# Nanobody substitutions against the Arsenophonus head-tail adaptor

The binder, a nanobody, covers a stretch of β-strands on the Arsenophonus head-tail adaptor, where isoleucine and leucine side chains lie among charged residues. All structures and outcomes here are computed, so each effect on binding is a prediction and not a measurement.

Target sequence: MRAGRLRHRVTIQKKEITHGELGDERVTWVDVEEVWAEVKNVRGQDLTIFGNLIKETIIRVWMRYRPDVTIDNLMVYKGPNTRVSRFSIILVIPDQRHSRLELICKGGSLV

Starting binder: QVKLQESGGGLVQPGESLTLSCAVSVRLDSFDLVGWYRQAPGKQREMVASIIGESLTFYLDSVKGRFTVSRDNTKNTVKLQMNSLKPEDTAIYYCNARYAVGPSTDSYWGQGTQVTVSS

Predicted complex (target, then binder):
């Protein structure tokens, strides 16, 4: 199973800014694409920051390379046994051959 | 006012080493994500090395094993040790610090320091 490690569906979202009738800015998040990904939680002592417990989930996500994902995007993930969660993308790490993209994501407020 | 000041850039030969340093004007332990980015002419800025919290590090694949990022909260500095430098490492290197935990996502950047590895 050559694609077996990419077992999860995640949706990449981007911010869209529109203007109302009064010229006010309105922000919405729209789907860019749903893709296959590998998702793993970060665990252990690395979640303690300077004596403070991190209350938000940090996850690692791998997908096929794409150039359009930035830290301004959101990622939506529903695990097999979890509620749908929205994650901020805090690091974007392509591999050297541009075959895979690793994302480090922060979230856990939306269930 | 958060200010980040890079130093340690320069011109070196292939195979040589440099240490970049970033001085931060406020307590460094107020940032849970610190690190280094680089940008070569005509290319997108790319993450080189980052630290989340005390010790969770991430590196660009092409620098793994050659570069080491560290933070010293007592000196309010972030360092990048760059060994076995290659011409493709030539870029402006930027220090970055962010609040990656909690409600703020503010990001702070230095002005950059040039690293040139002769070809």
């Amino acid at each position: 199973m050559r694609a077996g490690r990419l077992r999860h569906r995640v949706t990449i979202q981007k911010k869209e800014i529109t203007h109302g009738e009064l010229g006010d800015e309105r922000v919405t998040w729209v789907d860019v694409e749903e893709v296959w990904a590998e998702v793993k939680n970060v665990r252990g002592q690395d979640l303690t920051i300077f004596g403070n417990l991190i209350k938000e989930t940090i996850i690692r996500v791998w997908m096929r390379y794409r150039p359009d994902v930035t830290i301004d995007n959101l990622m939506v993930y529903k695990g097999p046994n979890t509620r749908v969660s929205r994650f901020s993308i805090i690091l974007v790490i392509p591999d050297q051959r541009h075959s895979r993209l690793e994302l480090i994501c922060k979230g856990g407020s939306l269930v | 006012q958060v200010k980040l000041q890079e130093s340690g850039g320069g011109l070196v030969q292939p195979g040589e080493s440099l240490t970049l340093s970033c001085a931060v004007s406020v307590r460094l332990d107020s940032f849970d994500l610190v690190g280094w980015y680089r940008q070569a002419p005509g290319k997108q800025r790319e993450m080189v090395a980052s630290i989340i919290g005390e010790s969770l590090t991430f590196y660009l694949d092409s620098v793994k094993g050659r570069f080491t990022v560290s933070r010293d909260n007592t000196k309010n500095t972030v360092k990048l040790q760059m060994n076995s430098l290659k011409p493709e490492d030539t870029a402006i290197y930027y220090c970055n610090a962010r609040y990656a935990v909690g409600p703020s996502t503010d990001s702070y950047w230095g002005q950059g320091t040039q690293v040139t590895v002769s070809s």

Numbering runs sequentially along each chain, not by an antibody scheme. Every substitution is in the binder, and each candidate is built from and compared with the best design so far.

## F58→V

F58, in CDR2, rests against the target's R60, L91, I93 and I104. With F58→V, the binder is predicted to bind far less avidly. No reliable bound arrangement emerges, probably because valine is too short to cover the surface under the ring. F58 stays.

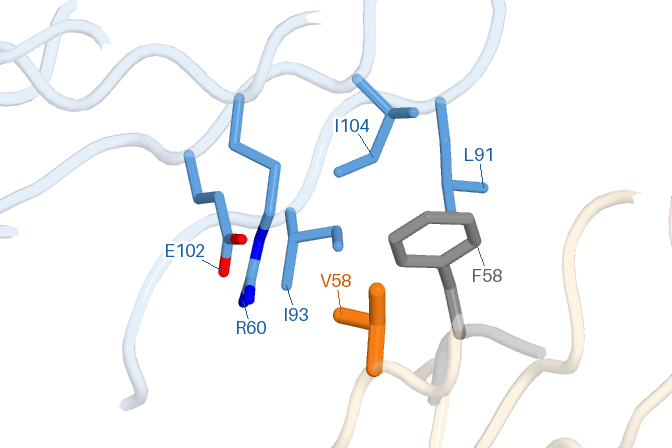
F58→V near the target's R60, L91, I93, E102 and I104, with the old side chain gray, the new one orange and target residues blue. Each close-up shows one of several predicted models, with close polar atoms joined by dashes; the text counts only contacts that most of the models share.

## I52→V + S104→D

I52 in CDR2 grazes the target's I90, L91 and I104, while S104 in CDR3 has no lasting contact. In this variant, the binder's predicted hold is weaker.

V52 meets the target's I90 and D104 forms a salt bridge with its K15, but the binder shifts and loses contact with the target's F50 through E54 and with D46 through L56. Those losses may outweigh the gains. Neither substitution is kept.

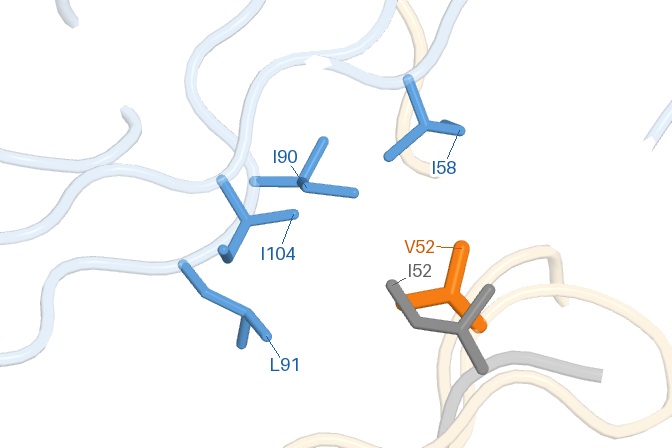
I52→V beside the target's I58, I90, L91 and I104.

## D29→F + E54→L

D29 in CDR1 and E54 in CDR2 both touch the target's F50, and E54 also hydrogen-bonds to its backbone. Against the best design so far, the variant is expected to bind more weakly.

F29 still touches F50, but L54 only brushes the target's D46, T48 and I49, and the binder's R71 leaves F50. Leucine's side chain cannot hydrogen-bond, which may contribute, though the two effects cannot be separated. The pair is dropped.

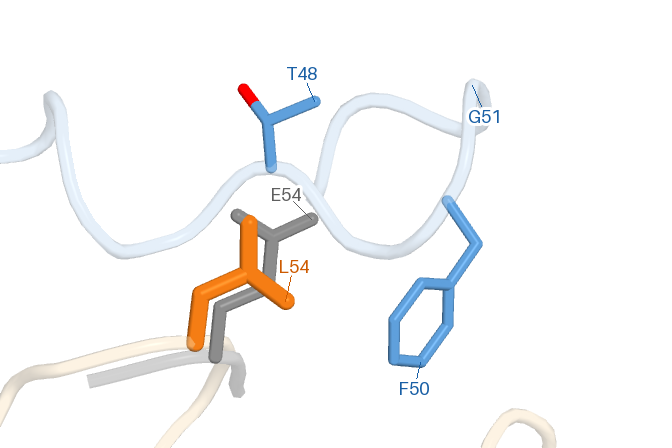
E54→L with the target's T48, F50 and G51.

## L56→G

L56, in CDR2, lies against the target's D46. The substitution is predicted to destabilize the complex greatly, and the model finds no convincing placement for the binder. Glycine removes the side chain and frees the backbone, so it may loosen CDR2. L56 remains.

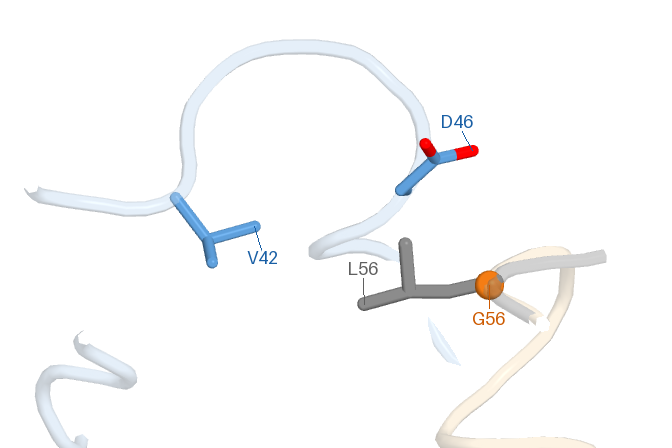
L56→G near the target's V42 and D46, with the variant overlaid on the earlier design's pose.

## L33→F

L33, in CDR1, nestles against the target's I90 and L91. L33→F is expected to make the binder much less potent at binding. The candidate has no dependable bound position. Phenylalanine is also hydrophobic, so the likely problem is the shape of its larger, rigid ring. L33 is retained.

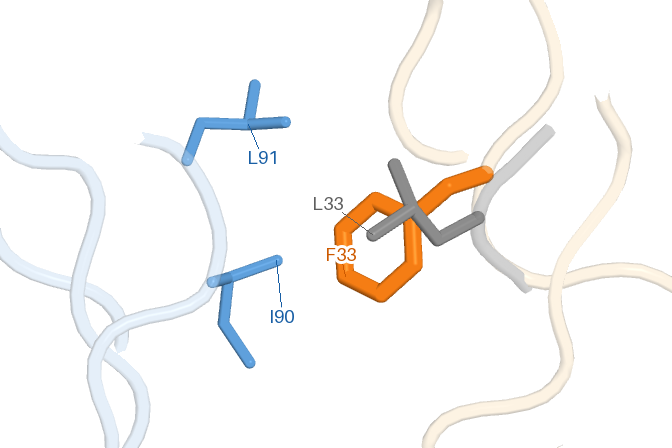
L33→F next to the target's I90 and L91.

## F58→Y

This substitution adds a hydroxyl to the ring that contacts the target's R60, L91, I93 and I104. With F58→Y, the binder is predicted to bind more avidly.

Y58 keeps I93 and I104 and hydrogen-bonds to the target's R60 and E102. Tyrosine seems to suit a hydrophobic patch with a charged rim, since its hydroxyl can both donate and accept. The binder shifts, bringing D32 to the target's K106 and I52 to its I58 and I104, while contacts from the binder's M47 and S50 and the hydrogen bond from E54 lapse. This candidate becomes the best design so far.

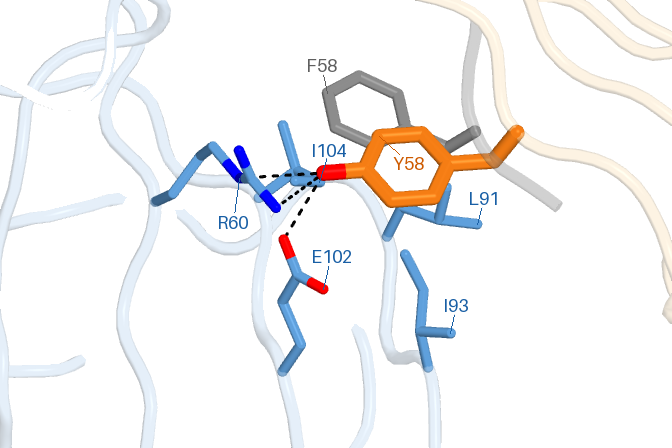
F58→Y among the target's R60, L91, I93, E102 and I104.

## P103→E

P103, in CDR3, sits against the target's W29 and L74. In the P103→E variant, the computed hold on the target is about the same.

E103 keeps both contacts, hydrogen-bonds to W29 and forms a salt bridge with the target's R86. The costs of shedding water from a charge and losing proline's rigidity may cancel those gains. P103 stays.

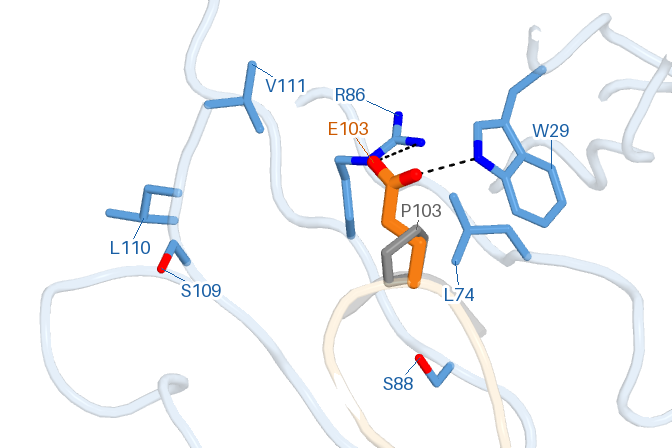
P103→E with the target's W29, L74, R86, S88, S109, L110 and V111.

## Y58→F + Y99→F

Y58 hydrogen-bonds to the target's R60 and E102, whereas Y99 in CDR3 has no stable contact. Set against the best design so far, the variant is predicted to bind far more weakly.

F58 keeps nonpolar contacts but loses both bonds, and F99 remains off the interface. The binder shifts, pulling D32 from the target's K106 toward the like-charged E56. Position 58 is the likelier cause, given the single substitution tested there earlier. Both tyrosines are retained.

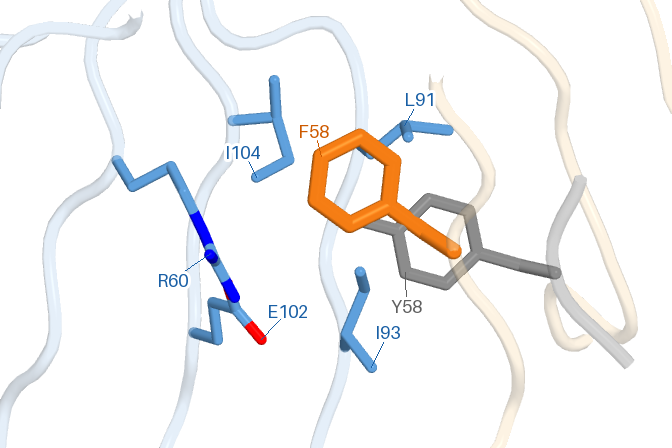
Y58→F beside the target's R60, L91, I93, E102 and I104.

## Y58→E

Besides its hydrogen bonds, Y58 covers the target's I93 and I104. The computed outcome of Y58→E is a strongly destabilized complex, with no well-defined binding position. Glutamate could in principle pair with the target's R60, but it probably repels the target's E102 and covers the isoleucines poorly. Y58 stays.

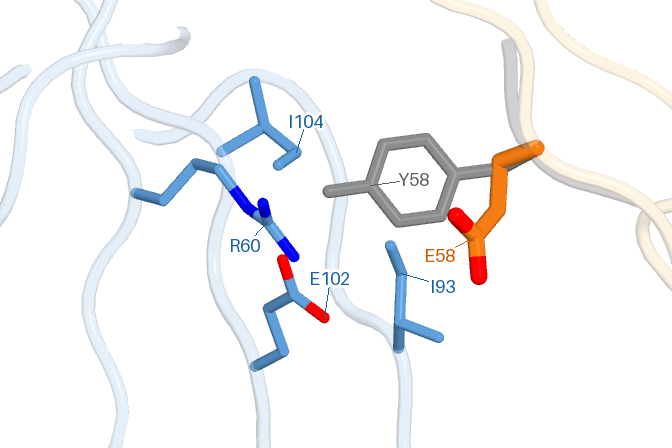
Y58→E near the target's R60, I93, E102 and I104, with the variant overlaid on the earlier design's pose.

## Y99→R + S104→N

Y99 has no regular partner on the target, and S104 only skims the target's K15, W29 and S88. The pair is predicted to make the binder more potent at binding.

N104 hydrogen-bonds to K15, while R99 makes no lasting contact. The new bond is a plausible explanation, but neither substitution is tested alone, and arginine could act indirectly. Both are carried into the new best design so far.

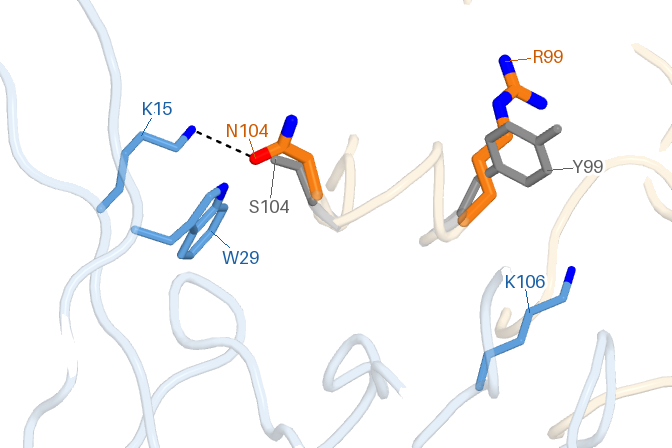
S104→N and Y99→R with the target's K15, W29 and K106.

## L33→N + S107→A

L33 contacts the target's I90 and L91, and S107 in CDR3 just reaches its I71. With these substitutions, the binder is expected to bind much less avidly.

N33 scarcely meets its two partners, and A107 is as marginal as the serine. The binder's I52 loses the target's I58, and framework residue D61 loses its hydrogen bond to the target's Q96. A polar amide probably suits the aliphatic surface poorly, although A107 may contribute. Neither is kept.

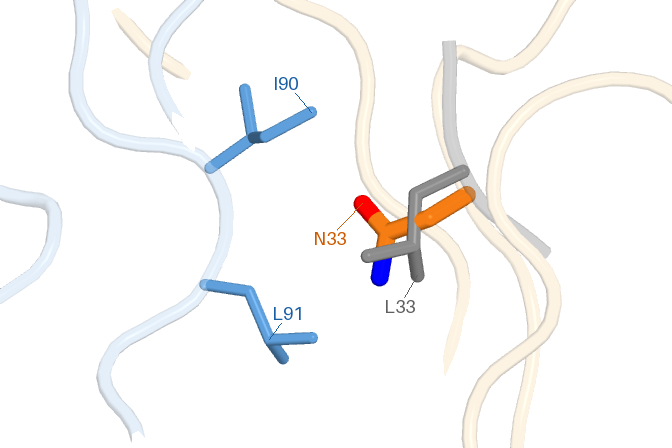
L33→N facing the target's I90 and L91.

## Y58→R

Y58 spans the target's I93 and I104 and bonds to its R60 and E102. In the Y58→R variant, the predicted hold is essentially unchanged.

R58 lies against I93 and forms a salt bridge with E102, but brings positive charge close to R60. The salt bridge plausibly offsets that repulsion and the loss of the ring. Tyrosine remains.

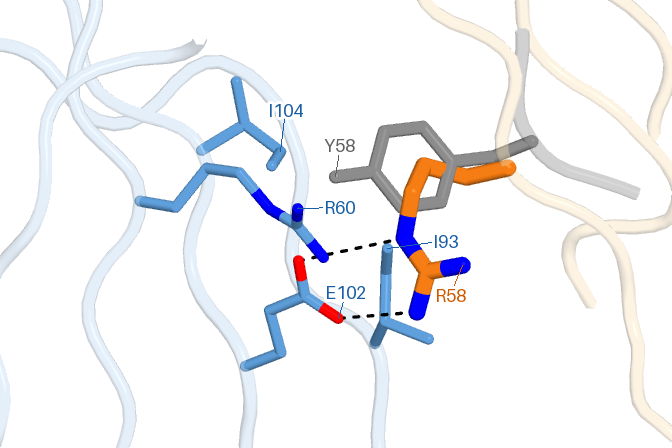
Y58→R among the target's R60, I93, E102 and I104.

## A100→L + G102→R

In CDR3, A100 touches the target's K106, and the backbone of G102 hydrogen-bonds to the target's S88. Compared with the best design so far, the variant is modelled as binding far more weakly.

The binder adopts a different pose, with L100 against the target's L53, I90, K106 and V111, and R102 against its S109, no longer bonded to S88. The original loop arrangement may lack room for one or both larger side chains. The pair is dropped.

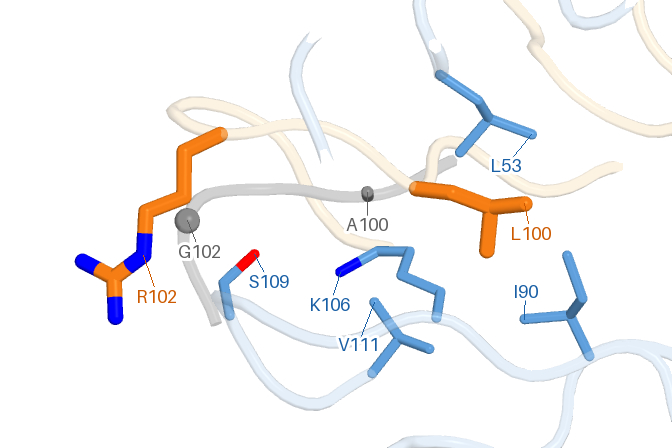
A100→L and G102→R with the target's L53, I90, K106, S109 and V111, the old binder overlaid on the new pose.

## D32→V + Y58→V

D32, in CDR1, touches the target's I90 and forms a salt bridge with its K106, while Y58 bonds to its R60 and E102. The pair is predicted to destabilize the complex severely.

V32 has no persistent contact and V58 reaches only the target's I93. The binder shifts, and its N104 loses the target's K15. Each valine removes polar interactions, so either could be responsible. Neither is adopted.

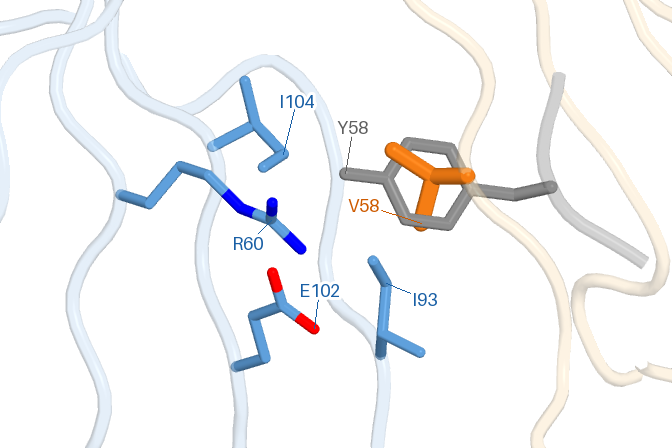
Y58→V near the target's R60, I93, E102 and I104.

## D32→I + L33→M

D32 pairs with the target's K106, and L33 rests on its I90 and L91. These substitutions are expected to leave the binder far less potent at binding.

I32 touches the target's I54, I58, I90 and K106, and M33 keeps leucine's partners. However, the salt bridge is gone, and the shifted binder loses its hydrogen bonds to the target's S88 and Q96. Extra hydrophobic contact apparently does not compensate, though methionine's fit may also matter. D32 and L33 stay.

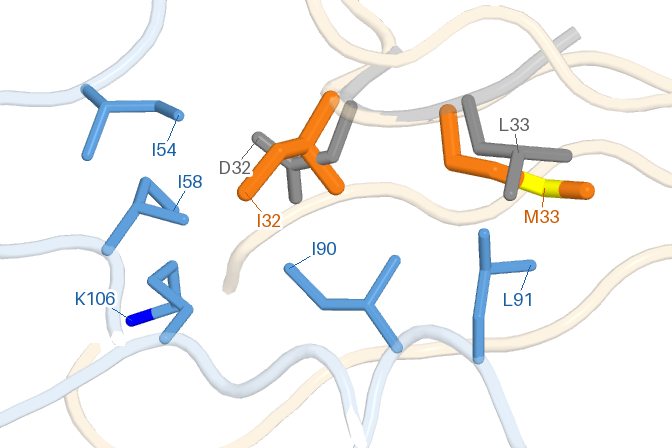
D32→I and L33→M with the target's I54, I58, I90, L91 and K106.

## Y58→F

This substitution removes only the hydroxyl that bonds to the target's R60 and E102. With Y58→F, the binder is predicted to bind far less avidly.

F58 contacts the target's R60, L91, I93 and I104, but the binder shifts and its D32 loses the target's I90 and K106, salt bridge included. The hydroxyl thus appears to help position the whole binder. Y58 is kept.

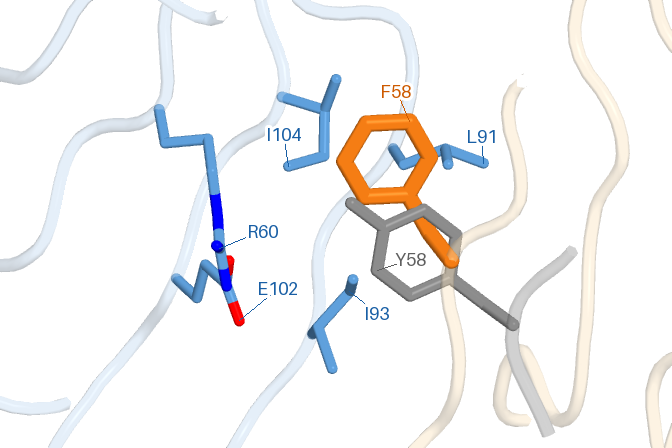
Y58→F alongside the target's R60, L91, I93, E102 and I104.

## What the predictions favor

The best design overall carries F58→Y + Y99→R + S104→N. It is predicted to bind far better than the starting design, with moderate confidence in the modelled interface.

Final binder: QVKLQESGGGLVQPGESLTLSCAVSVRLDSFDLVGWYRQAPGKQREMVASIIGESLTYYLDSVKGRFTVSRDNTKNTVKLQMNSLKPEDTAIYYCNARRAVGPNTDSYWGQGTQVTVSS

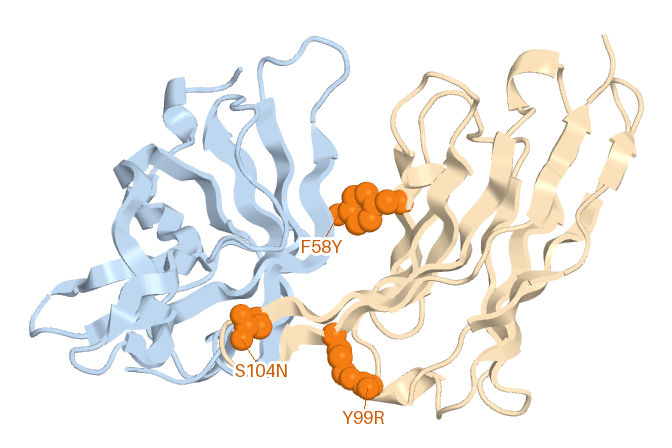
The final complex, with the target pale blue, the binder pale orange and side chains that differ from the start as orange spheres.

At binder position 58, the predictions favor a long side chain that covers the target's I93 and bonds to its E102. Tyrosine does this, arginine fares about as well, and phenylalanine, valine and glutamate fall short. In CDR1, they favor leucine at 33 against the target's I90 and L91. Aspartate at 32 appears to suit the target's K106, though it is only replaced in paired substitutions.

In CDR3, the favored design has small A100 and G102, and hydrogen bonds to the target's S88 and the backbone of its I89 and I90. Position 103 accepts proline or glutamate against the target's W29 and L74. N104 reaches the target's K15, and is supported only together with R99.

The predictions argue against glycine at binder position 56, a bulky ring at 33, enlarging 100 and 102 together, and trading polar interactions for more hydrophobic surface.